Biochemist: Here are the two sequences.

Target, a SnoaL-like domain protein from Marinomonas: MNILALSDDEIRDLAEQIWGDMVKGANSKDWALYSKYMLPESADEQARAAVEHQWQYSKMFTSLTEEREFLSVLRQGDHVVVLWKQWSSKVEGDFLVMLYLKSIADEVKVIGSWIR

Starting minibinder, 87 residues: MTLMEKMIELFEKNPDLSKKELADLLRKLLEEYFGKEVEDGEVYYFYYIVKFLVAPKNGEPPKGPMIFNEEETIKSAEEALERLRRQ

Folding the sequences together gives this model.
Amino acid sequence: MNILALSDDEIRDLAEQIWGDMVKGANSKDWALYSKYMLPESADEQARAAVEHQWQYSKMFTSLTEEREFLSVLRQGDHVVVLWKQWSSKVEGDFLVMLYLKSIADEVKVIGSWIR
Amino acid sequence: MTLMEKMIELFEKNPDLSKKELADLLRKLLEEYFGKEVEDGEVYYFYYIVKFLVAPKNGEPPKGPMIFNEEETIKSAEEALERLRRQ
Repeated sequence: MNILALSDDEIRDLAEQIWGDMVKGANSKDWALYSKYMLPESADEQARAAVEHQWQYSKMFTSLTEEREFLSVLRQGDHVVVLWKQWSSKVEGDFLVMLYLKSIADEVKVIGSWIR
Repeated sequence: MTLMEKMIELFEKNPDLSKKELADLLRKLLEEYFGKEVEDGEVYYFYYIVKFLVAPKNGEPPKGPMIFNEEETIKSAEEALERLRRQ
């Protein structure tokens, strides 16, 4: 499956599942669920330890609401960026989620994420 | 220079080193600074944070597993350093 060849609606449906699982994983501190769509080399033992340490210190990343507002899909070279307006139950404000997705060996993978 | 600034400088001066090489240098910096051992999870936590902080802000974020937010990431990292200081 080549994510660049999908429609915006098809990309949105995939991204809603991916980001939704990441949010649930981070909120419950469940590494397997959080890392489900990551590249194996990006989800190694060191990455797990680093993310679990992040969960000990971060209020925002472990309290993201399941409610969010889809904004757009951007096609940027060999990947897509999916955008949402996102909230946290512990940090006040509107936040912009940027989820970076790429197809590798016919599977859609998370290559990075940013909340601004 | 703050410790955070020293970590950033370490990465900026060594842009071509591998993840393991940078993590090894970072471990040495942290352990020398605090005078105690720092576990792998904490070393790689700071590795991903500093990698994010040195990345160009007009480009893509660093590839990797961690979610980033500039203010939250810096605040959380400084809290983590303070806890290391107190242990």

Where do they meet?

Structural biologist: Every structure and outcome here comes from computed models of the complex, not from measurement. The site includes a target helix bearing A50, H53, Q54 and Y57, the following loop from S58 to F61, and a strand from I111 to R116. The binder covers it with helix 3, helix 4 and the long loop between them.

Biochemist: What does the binder mutation E39D do?

Structural biologist: It leaves predicted binding about the same. E39, in the loop before helix 3, has no stable contact with the target, and the shorter aspartate only grazes target H53. We keep the starting design.

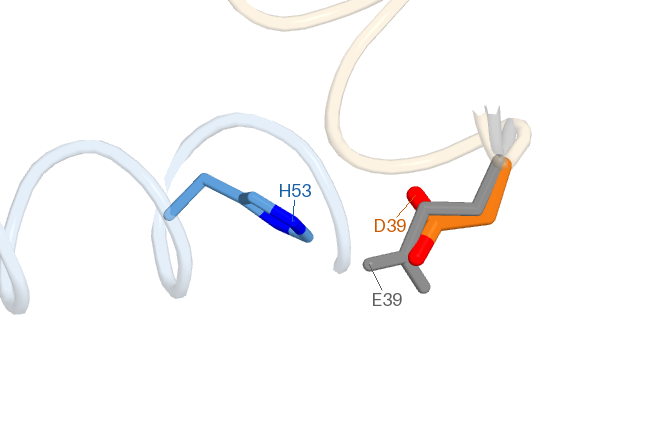
E39D near target H53, with the old side chain in gray, the new one in orange and target residues in blue. Each close-up shows one of several predicted models, with close polar atoms joined by dashes; the description keeps to bonds found in a majority of the models.

Biochemist: And S76A, in helix 4?

Structural biologist: The ranking is essentially unchanged, so it isn't adopted. Serine rests against target Y57 and hydrogen-bonds to its backbone. Alanine keeps only the packing, which suggests that bond is dispensable.

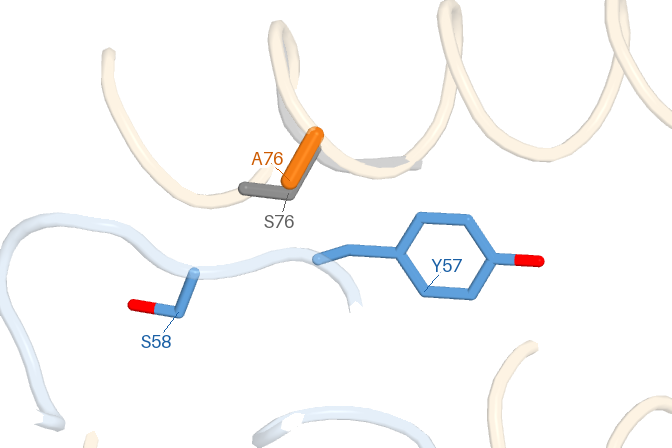
S76A beside target Y57 and S58.

Biochemist: What about P65Y together with E79D?

Structural biologist: That variant ranks far worse. In the long loop, P65 nestles among target M38, A47 and V51, and its backbone hydrogen-bonds to Y34. Tyrosine loses that seat, probably because it is too large. In helix 4, D79 gives up a faint touch on target Y57. I suspect the proline matters more, but the mutations aren't separated.

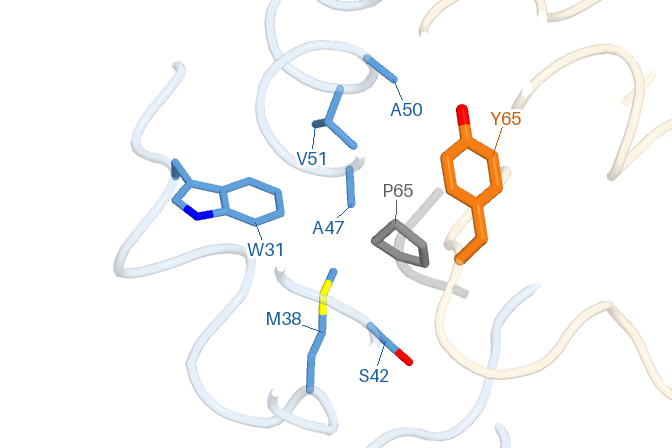
P65Y with target residues including M38, A47 and V51.

Biochemist: Back at position 76, how does S76F fare?

Structural biologist: It is predicted to impair binding. The ring reaches target F61, but both the packing and the hydrogen bond with Y57 disappear, and binder E72 loses its bond to target S58. Since alanine is tolerated, bulk is the likely problem.

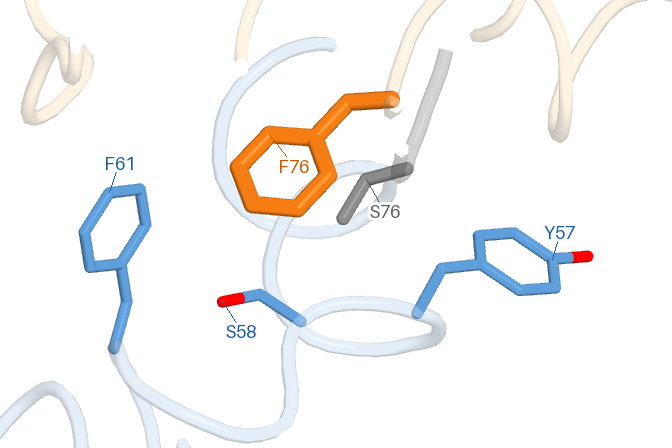
S76F with target Y57, S58 and F61.

Biochemist: What happens with E70Q?

Structural biologist: This one is expected to hurt. E70, at the start of helix 4, forms a salt bridge with target R116. Glutamine is similar in size but uncharged, and merely brushes target W114, so the negative charge seems to count.

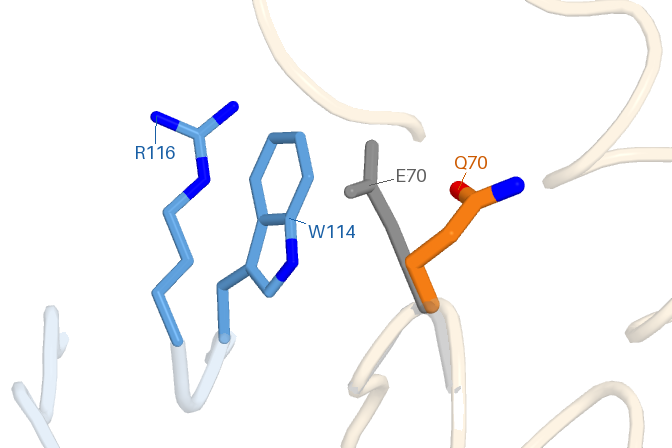
E70Q near target W114 and R116.

Biochemist: And E72N, just along that helix?

Structural biologist: It ranks worse. E72 hydrogen-bonds to target S58 and the backbone of K59 and M60, while lying against M60 and F61. Asparagine retains only the M60 contact. Shorter and neutral, it presumably can't engage that loop as a carboxylate does.

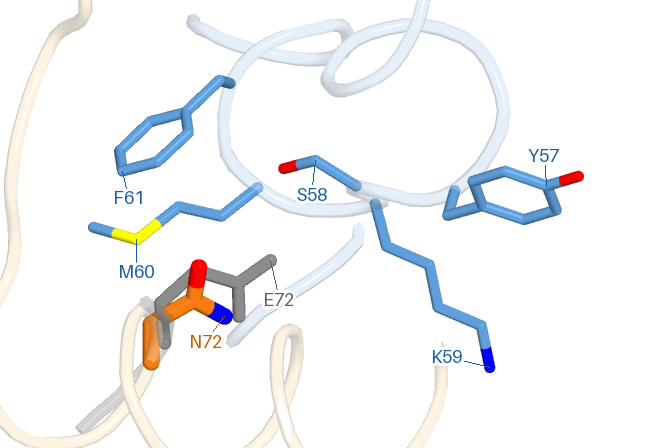
E72N at the target stretch from Y57 to F61.

Biochemist: What does R83D do, farther down helix 4?

Structural biologist: It is predicted to improve binding. Arginine simply leans on target Y57, whereas aspartate keeps that contact and adds a hydrogen bond. A carboxylate is a good partner for a tyrosine hydroxyl, which may explain the gain. This becomes the best design so far.

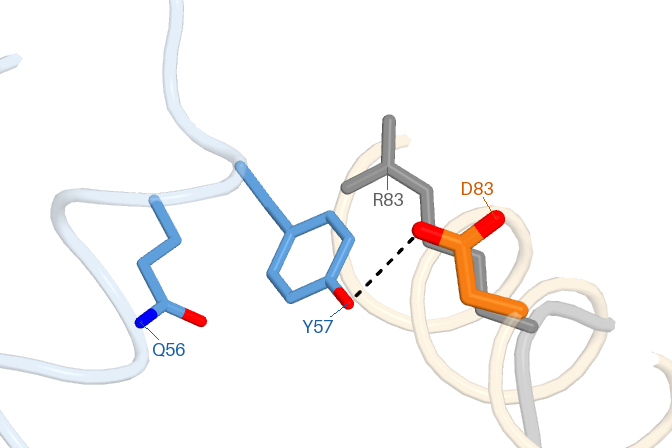
R83D beside target Q56 and Y57.

Biochemist: With D83 in place, what about A80I?

Structural biologist: The variant ranks much worse. A80 sits against target Y57, and isoleucine touches H53 as well, but binder Y45 and M66 both come away from target A50. A branched side chain may wedge the surfaces apart here.

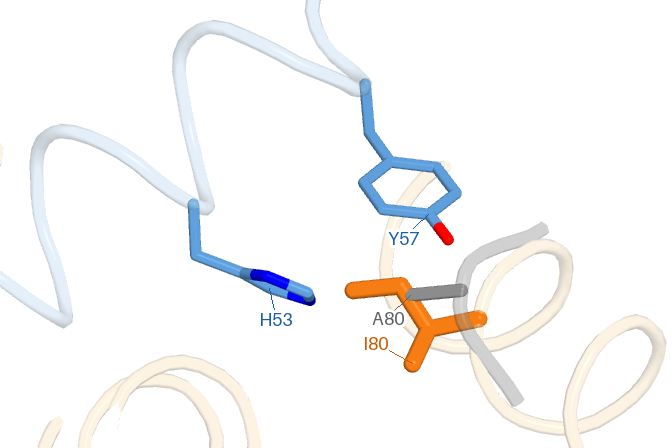
A80I with target H53 and Y57.

Biochemist: How does E42A with D83K compare?

Structural biologist: It ranks about level with the best design so far, which stays. In helix 3, alanine gives up most of E42's contact with target H53. K83 still lies on target Y57, without the hydrogen bond. The binder's long loop also rearranges its contacts, so something may compensate, but that bond doesn't look essential.

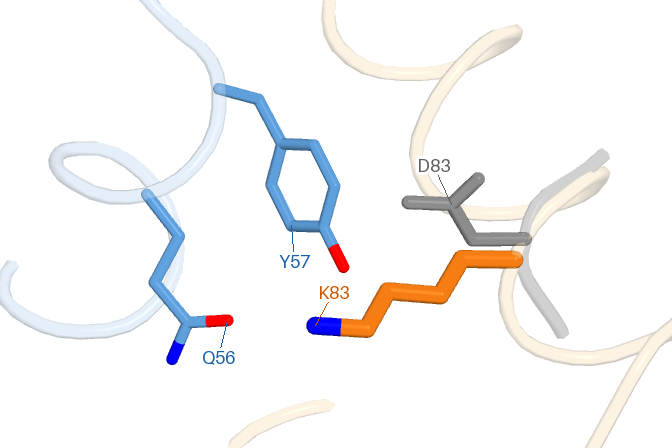
D83K beside target Q56 and Y57.

Biochemist: And Y45N, in helix 3?

Structural biologist: It is expected to hurt badly. Y45 lies across target A50, H53 and Q54. Asparagine touches the same residues and even hydrogen-bonds to H53, so the contacts alone don't explain the drop. My inference is that the broad ring covers this helix better than a small amide.

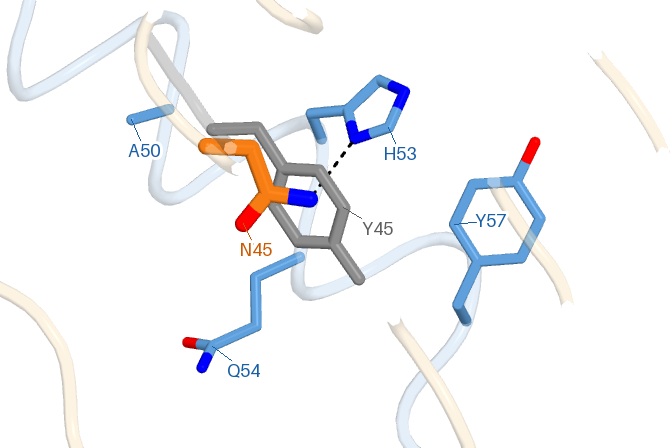
Y45N against target A50, H53, Q54 and Y57.

Biochemist: What about K75R, in helix 4?

Structural biologist: That is expected to help. Lysine makes no lasting target contact, while arginine hydrogen-bonds to the backbone of target Y57, plausibly thanks to its longer reach. Binder S76 loses its own bond to that backbone, and E79 settles against Y57. R75 joins D83 in the best design so far.

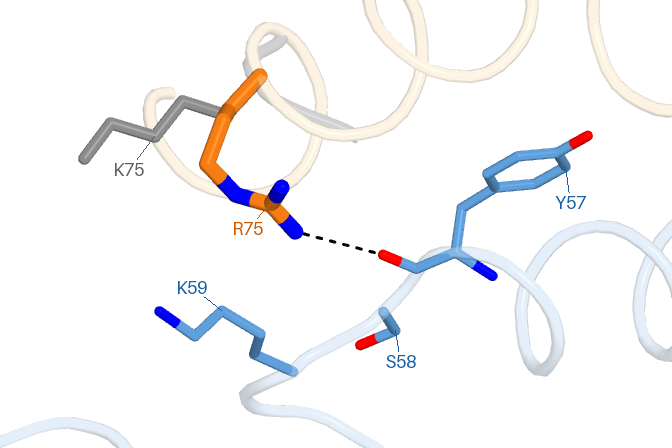
K75R near target Y57, S58 and K59.

Biochemist: How do F68Y and A80S do together?

Structural biologist: The pair ranks better, and both carry forward. In the long loop, residue 68 makes the same backbone hydrogen bonds to target S113 and I115 with either ring. S80 keeps alanine's contact with target Y57 and adds a hydrogen bond to H53. A small polar group plausibly fits where isoleucine doesn't, though neither mutation can be credited alone.

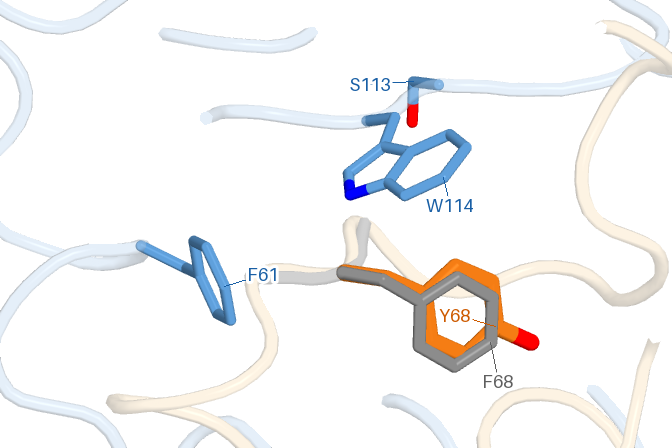
F68Y with target F61, S113 and W114.

Biochemist: What about E42Q with E70R?

Structural biologist: Together they are predicted to impair binding. Q42 lies against target H53 just as glutamate does. E70 only skims target R116 in the best design so far, and R70 has no stable target contact. Repulsion between the arginines would fit the E70Q result, though Q42 could contribute.

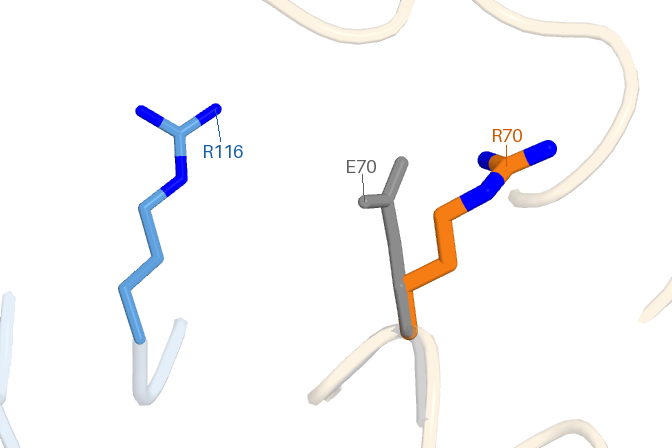
E70R near target R116.

Biochemist: What does E72M do?

Structural biologist: It ranks far worse. Methionine can't reproduce glutamate's hydrogen bonds to target S58, K59 and M60. The binder shifts its pose, leaving M72 only grazing target W114 and R116. Taken with E72N, this suggests the carboxylate helps hold the binder in position.

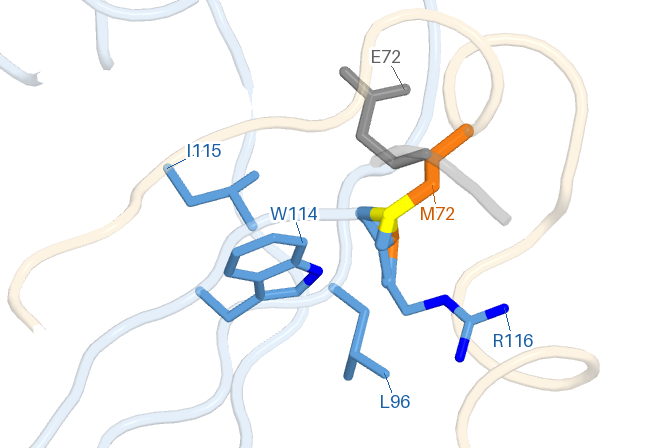
E72M, with the old binder overlaid on the new pose, near target W114, I115 and R116.

Biochemist: And E60Y plus N69Y, both in the long loop?

Structural biologist: They are expected to hurt considerably. Y60 lies against target H79 and Y100, where glutamate only brushes Y100. Y69 keeps asparagine's contacts with target M60 and F61 and spreads onto F95, I115 and R116, but loses the hydrogen bond to the I115 backbone. The added packing may not repay that loss, although either mutation could be responsible.

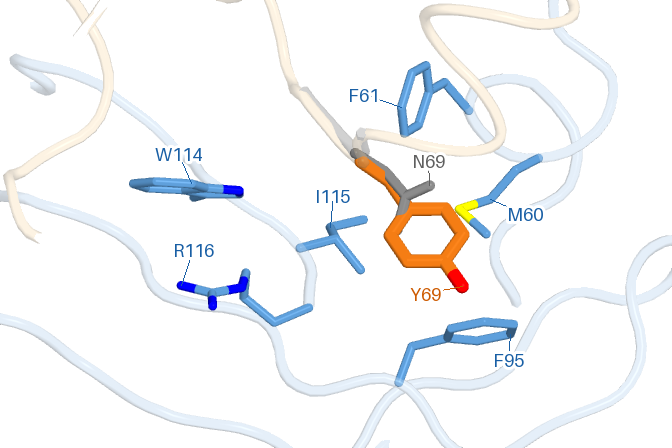
N69Y among target M60, F61, F95, I115 and R116.

Biochemist: How about F52L, in helix 3?

Structural biologist: It is predicted to impair binding. F52 rests on target W114, and leucine makes no stable target contact. Binder K57 leaves W114 too. Leucine is still hydrophobic, but apparently lacks the reach and flat face to meet that tryptophan.

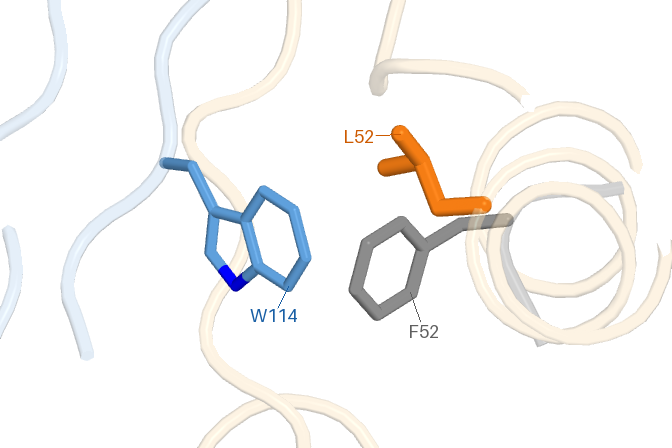
F52L near target W114.

Biochemist: What happens with N69E and D83I?

Structural biologist: That variant ranks worse. E69 still touches target M60 and F61, but a charged glutamate can't donate a hydrogen bond to the I115 backbone as asparagine can. I83 keeps the contact with target Y57 and loses the hydrogen bond. Both variants altering N69 lose its bond and fall behind, but each carries a second mutation.

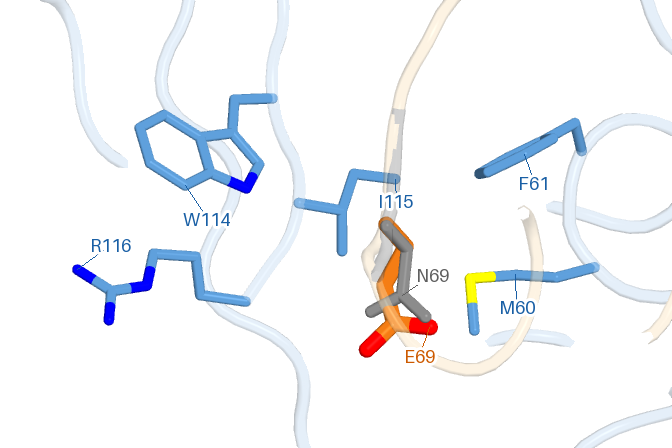
N69E with target M60, F61, I115 and R116.

Biochemist: And E70K?

Structural biologist: It is expected to hurt severely. Glutamate's light contact with target R116 vanishes, and lysine finds no partner. That small loss hardly explains the size of the drop. Charge acting at a distance may, since every variant removing this negative charge ranks worse.

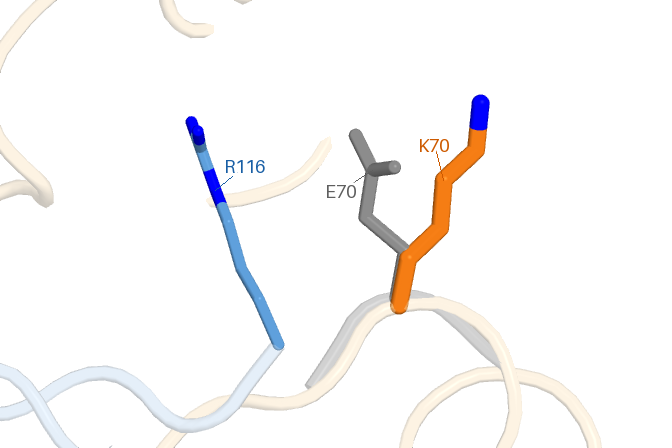
E70K near target R116.

Biochemist: What does Y45P do?

Structural biologist: It ranks much worse. Proline still touches target A50 and H53 but misses Q54, and binder E42 and Y44 lose their respective contact with target H53 and bond to Q46. Like asparagine, it lacks the broad aromatic surface, and it may also distort helix 3.

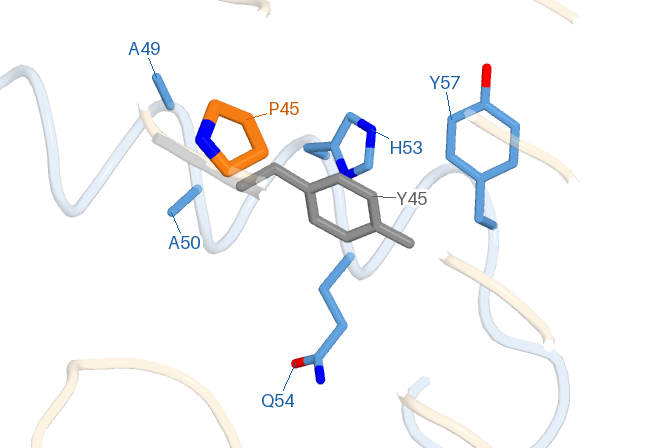
Y45P against the target helix at A50, H53, Q54 and Y57.

Biochemist: Which design comes out best overall?

Structural biologist: The one carrying F68Y, K75R, A80S and R83D. It ranks far better than the start and has a confidently modeled interface, though whether it really binds is unknown.

Its sequence is: MTLMEKMIELFEKNPDLSKKELADLLRKLLEEYFGKEVEDGEVYYFYYIVKFLVAPKNGEPPKGPMIYNEEETIRSAEESLEDLRRQ

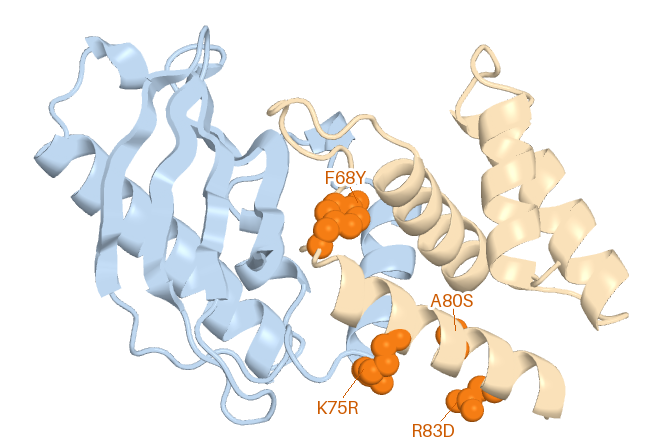
The whole final complex, with the target in pale blue, the binder in pale orange and the side chains that differ from the start as orange spheres.

Biochemist: So what does this target want from a binder?

Structural biologist: The predictions favor aromatic rings on helix 3, with Y45 across target A50, H53 and Q54, and F52 against W114. In the long loop they favor compact P65, backbone pairing from residue 68 to the target strand, and probably a hydrogen-bond donor at 69. Binder I67, against target W19, Y34, F61 and I115, and K19, salt-bridged to D44, also form part of the interface, but no variant probes them.

On helix 4, they favor E72 to grip the target's S58 to M60 loop and a negative charge at 70 near R116. Around target Y57, they favor small residues at 76 and 80, with hydrogen bonds from R75, D83 and possibly S80.

They argue against bulk at 76, 80 and probably 65, a positive charge at 70, replacing E72, and giving up the rings at 45 or 52. Touching more of the target doesn't by itself improve predicted binding, so choose side chains that fit the space and preserve their neighbors' contacts.